Design review of a minibinder against a DjlA domain protein

The target was a co-chaperone DjlA N-terminal domain-containing protein from Didymodactylos carnosus, possibly a single domain of it. The site was a mostly helical surface near its C-terminal end, with tyrosines set among charged and polar side chains. Every structure and binding effect described here was computed rather than measured.

Target sequence: MSVTNDEHLKRITRWYYKDMWGGEYEPSTENFASLGKLLMHVAGADGELVDAERDWIIGYYSAMGAPPHIIESLKNYDPSSEDITAVLKQAAQKSKSKASIEKNTRRLLIFDGFRAASADKELHRKEKQAIYALAQKIGVDYDSVKAIEKLFKANLKWRQKGASVLTPDGIIPDFRR

Starting 75-residue binder: MIYENVDELDEDELGKIAYDILKEKGLVKLTKNEFMFAVEQVDEEEALKALKAILKGFASSDEEEVKKFIEILEN

Predicted complex (target, then binder):
Amino acid sequence: MSVTNDEHLKRITRWYYKDMWGGEYEPSTENFASLGKLLMHVAGADGELVDAERDWIIGYYSAMGAPPHIIESLKNYDPSSEDITAVLKQAAQKSKSKASIEKNTRRLLIFDGFRAASADKELHRKEKQAIYALAQKIGVDYDSVKAIEKLFKANLKWRQKGASVLTPDGIIPDFRR
Amino acid sequence: MIYENVDELDEDELGKIAYDILKEKGLVKLTKNEFMFAVEQVDEEEALKALKAILKGFASSDEEEVKKFIEILEN
Repeated sequence: MSVTNDEHLKRITRWYYKDMWGGEYEPSTENFASLGKLLMHVAGADGELVDAERDWIIGYYSAMGAPPHIIESLKNYDPSSEDITAVLKQAAQKSKSKASIEKNTRRLLIFDGFRAASADKELHRKEKQAIYALAQKIGVDYDSVKAIEKLFKANLKWRQKGASVLTPDGIIPDFRR
Repeated sequence: MIYENVDELDEDELGKIAYDILKEKGLVKLTKNEFMFAVEQVDEEEALKALKAILKGFASSDEEEVKKFIEILEN
């Protein structure tokens, strides 16, 4: 892996956090594997991680600039193979702070949880319960989770309105063939 | 004080008011944050029933049902 390829991926991650949330962020790609696994656990909480949810998680971290080896590990991950607490423990063991999830990304992870679990357009009760349980485990307080859920619902409506305004006829065919 | 507009409150509002009542009566060991997380994990219909009973000030049959509810949340 060339140095320029690694630096390019880091530039993508920095751009994403600045563009989406206005933040300054120096990426640590070590955390992306744990974060992706956690999303697969909450999205699969109703007993099955469906293809739409898995595809959303893989697409999300790919677009954020996750290195290829992280993406491959997520493609092969089965959330039934271990408990979510095992993922949190492993993340904490790798961290000098012993925190499972870095403080400044915890709320973003919960927002991403709502997004991933709703990838097939329906947020099931068990997935919602799993998102709330994860938030409690990583120290996001209840009122913050409620606010994040409201933000997610507003984001969903904004995306639906966006499709209506920006692509009113659906996907535009490629006529250049 | 009995709340007459209980059916107009959503679950979040019901939970927070119910917690304050339970805490004042010494019937809950959880913090408000822990209580609200625990309520989220319970069946919605059962939670709403118990929360409304708390706000309506405990009939004797409701008191036993409320105690069972709190026991579930704290375990």

The site ran from R125 to K146, and residues numbered in that range always belong to the target, while lower numbers belong to the binder. From the binder's second helix, F37 lay against Y132, A135, Q136, D141, Y142 and V145. Nearby, N33 and M36 met Y142, E40 formed a salt bridge with K128, and Q41 hydrogen-bonded to Q129. From the first helix, D12 hydrogen-bonded to Y142 and K16 paired with D143.

The first mutant, D12->Y with F37->D, was predicted to perform far worse than the starting design. It could not be placed reliably on the target, so its contacts were unknown. A carboxylate was probably a poor substitute for a phenyl ring among the target's tyrosines, though replacing D12 may also have mattered.

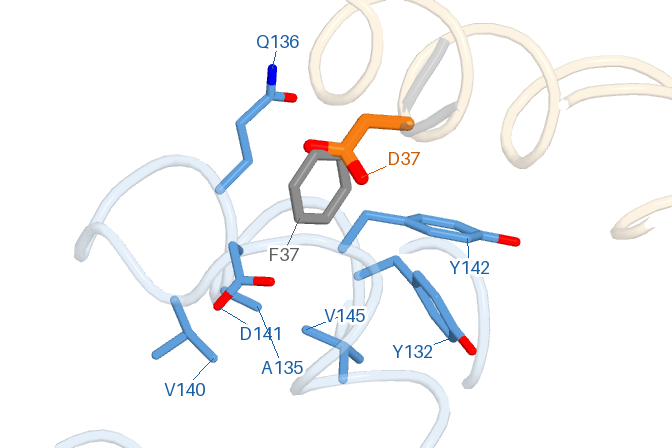
F37->D beside target Y132, Q136 and Y142, with the old side chain gray, the new one orange and target residues blue. Each close-up shows one of several predicted models, with close polar atoms joined by dashes; the discussion ignores those that don't recur across predictions.

The computed verdict on E34->Y with E44->D was greatly reduced binding. E34, in the second helix, had only grazed Q136, and E44, in the third, had only grazed R125. No dependable bound arrangement emerged, and such marginal contacts did not explain the loss.

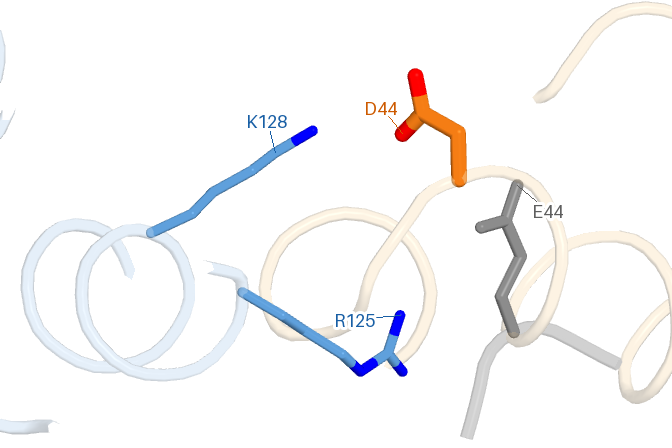
E44->D, overlaid on the earlier pose, near target R125 and K128.

Making F37->Y and E44->R together left predicted affinity about the same. The tyrosine kept the phenylalanine's packing and added a hydrogen bond to the V140 backbone, while R44 stayed at the fringe of R125. E40 also gained a hydrogen bond to Y142. The site appeared to have room for a hydroxyl, but the starting design remained the best design so far.

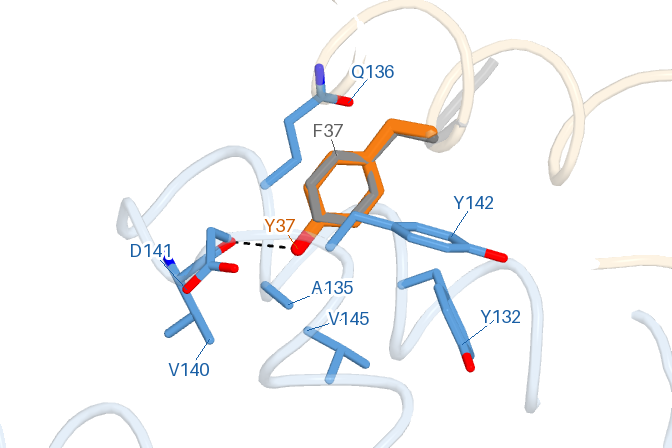
F37->Y among target Y132, Q136, V140 and Y142.

F37->W with Q41->S seemed to hurt modelled binding badly, and the binder found no convincing position. The larger indole may have fitted poorly between Y132 and Y142, and serine may have been too short to rest against Q129 as glutamine had. The effects could not be separated.

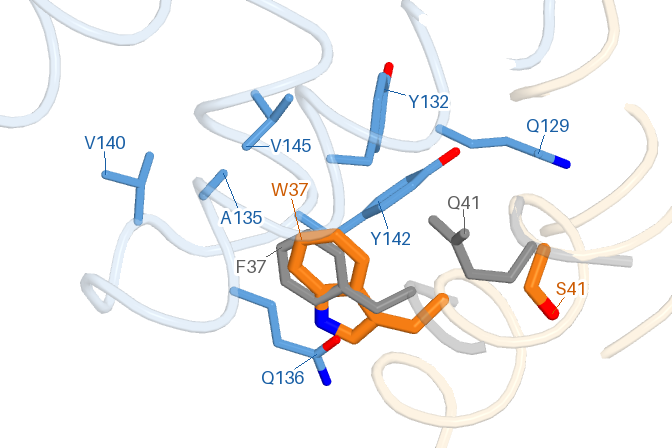
F37->W and Q41->S with target Q129, Y132 and Y142.

The mutant carrying D12->N and E34->M was expected to perform far worse than the best design so far. Its placement was uncertain, and the old contacts offered little explanation. Asparagine could in principle have kept the hydrogen bond to Y142 while removing a negative charge near D143, and E34 had hardly reached Q136.

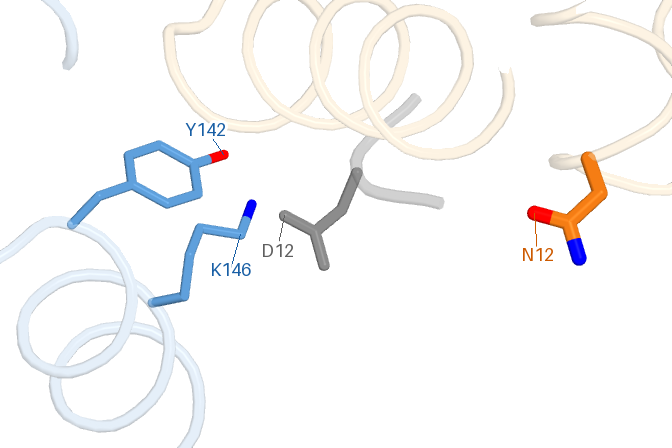
D12->N, overlaid on the earlier pose, near target Y142 and K146.

For F37->I with Q41->W, the prediction was much weaker binding, with no trustworthy model of the complex. Isoleucine kept position 37 hydrophobic but lacked the flat face that had met Y132 and Y142. Tryptophan added bulk where glutamine had met Q129, and either change could have been responsible.

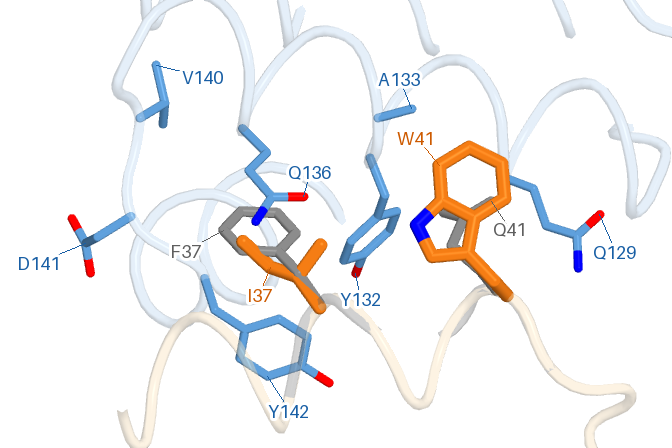
F37->I and Q41->W, overlaid on the earlier pose, with target Q129, Y132 and Y142.

In the first helix, D12->I with K16->R did not appreciably alter computed affinity. Isoleucine gave up the hydrogen bond to Y142, removed the like charge beside D143 and leaned on K146. Arginine preserved the salt bridge to D143, and E40 picked up a hydrogen bond to Y142 and a salt bridge to K146. Gains and losses may have cancelled, and neither mutation was kept.

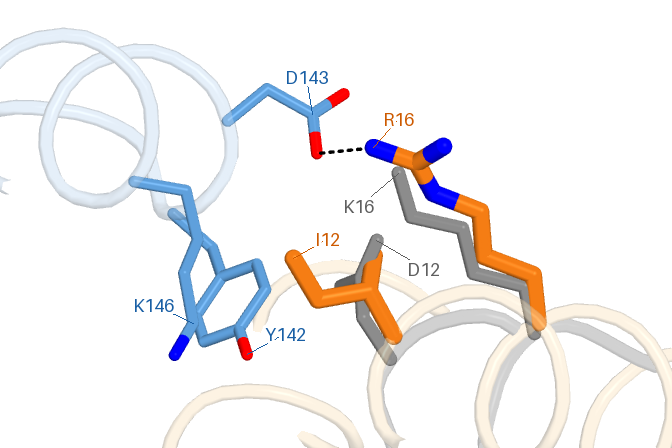
D12->I and K16->R beside target Y142, D143 and K146.

F37->V with Q41->M appeared to damage predicted binding severely, leaving the bound geometry unresolved. Valine was probably too small to span the surface the ring had covered, although losing the glutamine amide beside Q129 may have contributed.

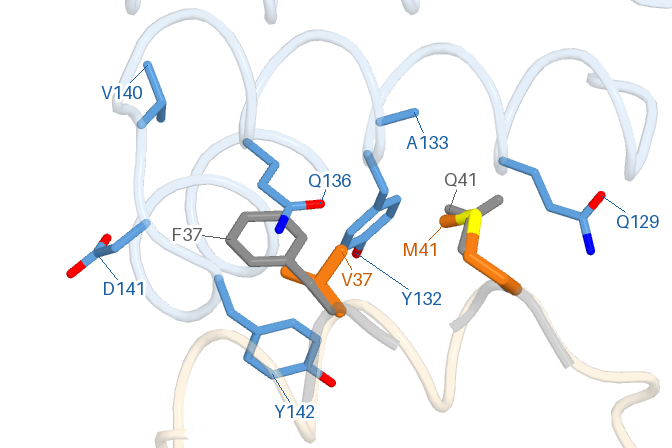
F37->V and Q41->M with target Q129, Y132 and Y142.

The mutant with F58->G and K67->E was predicted to perform better than the best design so far. Position 58 lay in a loop and position 67 in the fourth helix, and neither made lasting contact with the target before or after. The contacts therefore did not explain the gain, which might have reflected loop flexibility or overall charge. Both mutations were carried forward.

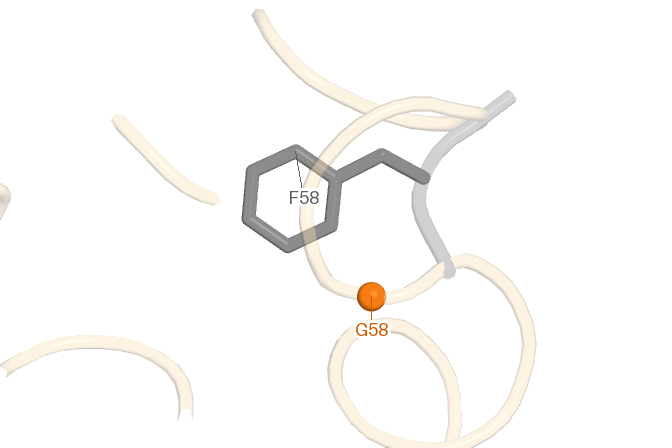
F58->G, with the earlier binder overlaid on the mutant's pose and no target residue close enough to draw.

The computed verdict on E34->Q with E40->I was greatly improved binding. Q34 no longer brushed Q136. In the second helix, I40 gave up the salt bridge to K128 but extended its packing from Y132 to Q129 and Y142, and its backbone hydrogen-bonded to R125 as well as Q129. Elsewhere, E11 gained a salt bridge to R125, D12 settled against Y142 and E44 against R125, while F37 lost touch with A135.

A branched hydrophobic side chain plausibly suited the tyrosines better than a carboxylate, which is costly to shield from water. Neither mutation was tested alone, however, and both became part of the best design so far.

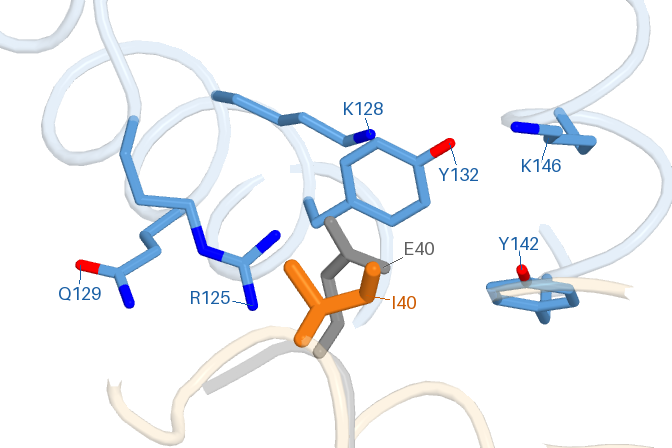
E40->I among target R125, K128, Q129, Y132 and Y142.

On this new background, F37->S with E44->Y sharply decreased predicted affinity. Serine only skimmed Q136 and Y142 and lost the packing against Y132, D141 and V145. Y44 still lay against R125, and N33 gained a hydrogen bond to the D143 backbone, so the missing ring was the likelier cause.

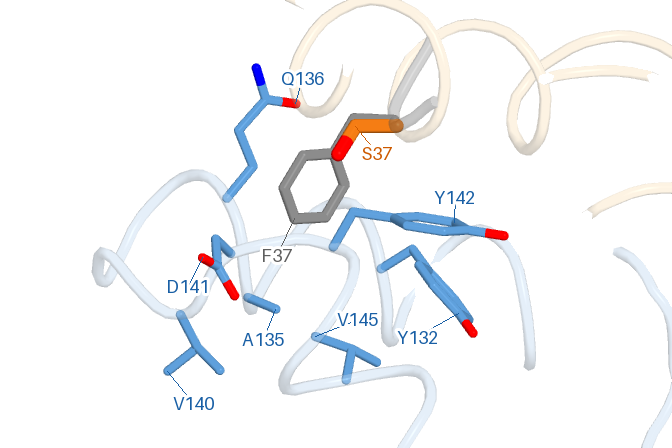
F37->S with target Y132, Q136, Y142 and V145.

F37->L with E44->F seemed very harmful to modelled binding, and no reliable contacts could be read. Leucine may have been unable to reproduce aromatic packing against the tyrosines, while phenylalanine removed a negative charge from beside R125.

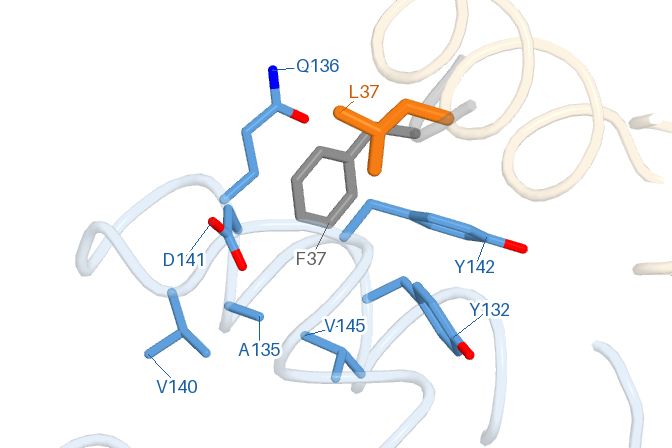
F37->L with target Y132, Q136 and Y142.

The mutant combining E11->A and F37->Y was expected to perform worse than the best design so far. Alanine removed the first helix's salt bridge to R125, and D12 stopped packing against Y142. Y37 again hydrogen-bonded to the V140 backbone, this time trading V145 for A135. Since tyrosine had been tolerated earlier, suspicion fell on the lost salt bridge, though the background had changed.

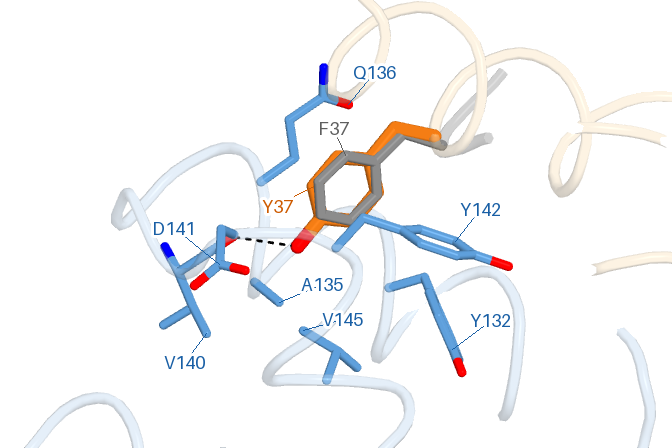
F37->Y among target Y132, A135, V140 and Y142.

For I40->V with V42->T, the prediction was essentially unchanged binding. Valine still lay against Q129 and Y132 but no longer reached Y142, suggesting that this contact was dispensable. Both position 40 and loop position 42 kept their hydrogen bonds to R125 and Q129, which came from the backbone and so could survive side-chain changes. The mutant was not adopted.

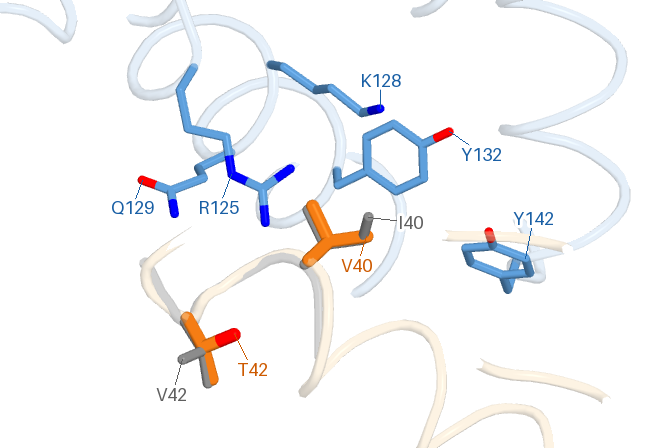
I40->V and V42->T beside target R125, Q129, Y132 and Y142.

Together, E11->G and E44->Q decreased computed affinity. Q44 still rested on R125, but the salt bridge from position 11 disappeared, as did the backbone hydrogen bonds from Q41 to Q129 and from V42 to R125. This again suggested a role for E11, although glycine could also have loosened the first helix, and both mutations removed negative charge near R125.

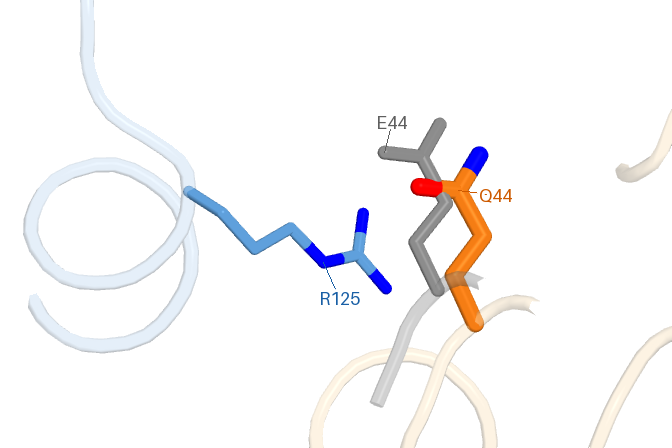
E44->Q beside target R125.

F37->W with E44->K appeared to weaken predicted binding greatly. Tryptophan kept most of the ring's partners, exchanging V145 for A135, but packing was lost between D12 and Y142, N33 and D141, and I40 and Q129. The bigger ring may have nudged its neighbours off the surface, while K44 put a positive charge against R125.

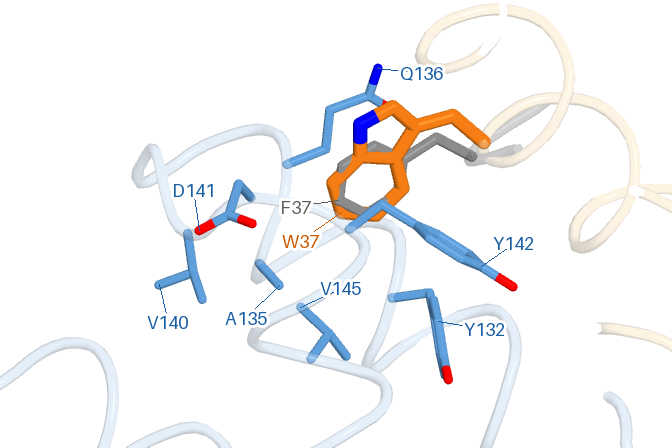
F37->W among target Y132, A135, D141 and Y142.

The mutant with M36->P and E44->Q was modelled as performing far worse than the best design so far, and it had no well-defined position on the target. Proline removed the methionine that had lain against Y142 and, lacking a backbone amide hydrogen, probably distorted the helix beside F37. A contribution from Q44 could not be excluded.

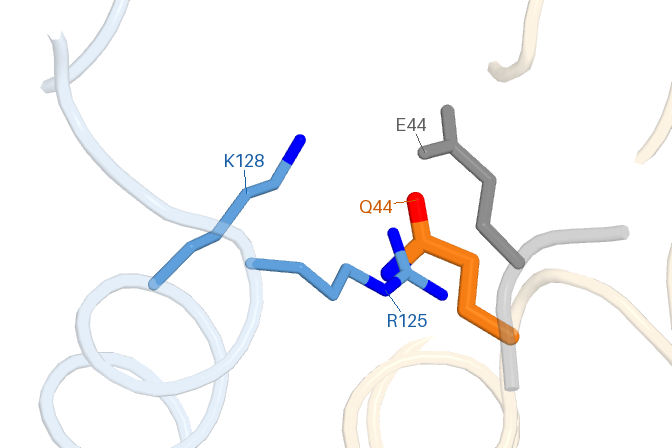
E44->Q, overlaid on the earlier pose, near target R125 and K128.

The computed verdict on F37->H with D43->T was greatly reduced binding. Histidine hydrogen-bonded to the backbones of Y132, V140 and Y142 but lost the packing against D141 and V145. Loop position 43 stayed at the margin of R125 and Q129. The new hydrogen bonds apparently did not make up for a smaller, more polar ring.

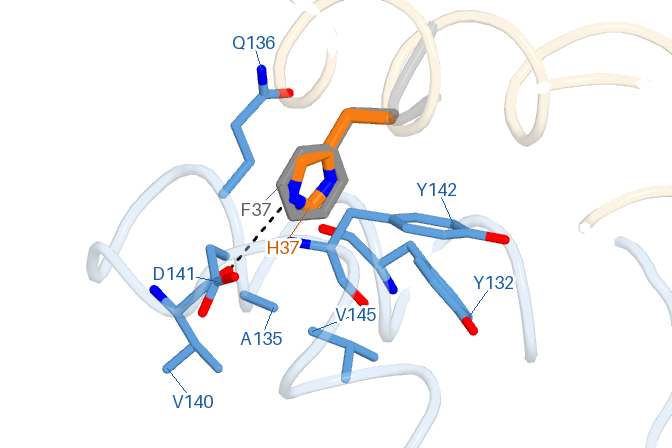
F37->H among target Y132, Q136, V140 and Y142.

The best design overall carried E34->Q, E40->I, F58->G and K67->E. It was predicted to bind far better than the starting design, with a confidently modelled interface.

Final sequence: MIYENVDELDEDELGKIAYDILKEKGLVKLTKNQFMFAVIQVDEEEALKALKAILKGGASSDEEEVEKFIEILEN

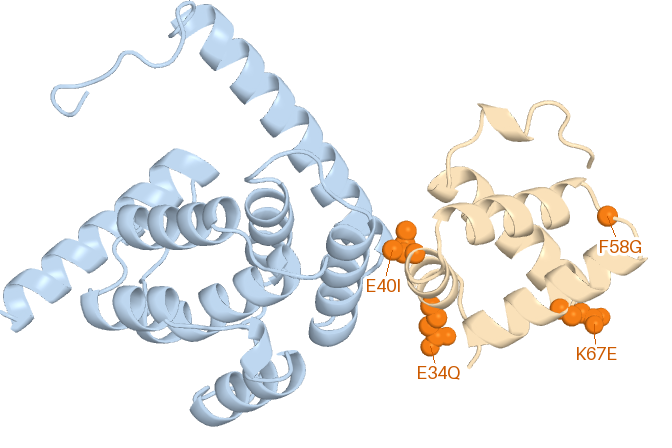
The final complex, with the target pale blue, the binder pale orange and side chains that differ from the start as orange spheres.

The predictions favored a binder whose second helix presented a nonpolar face to target Y132 and Y142. That meant phenylalanine at 37, methionine at 36 and a branched hydrophobic residue, isoleucine or valine, at 40. Tyrosine was the only replacement tolerated at 37, and only in one of its pairings. Around this core, the favored designs kept N33 against D141 and Y142, a positive residue at 16 facing D143, glutamates at 11 and 44 near R125, and backbone hydrogen bonds from positions 40 to 42 to R125 and Q129.

The predictions disfavored mutants with a small, aliphatic or charged residue, histidine or tryptophan at 37, as well as those that put proline at 36, replaced Q41 or removed the E11 salt bridge. Because mutations always came in pairs, these preferences remained inferences, best supported at position 37.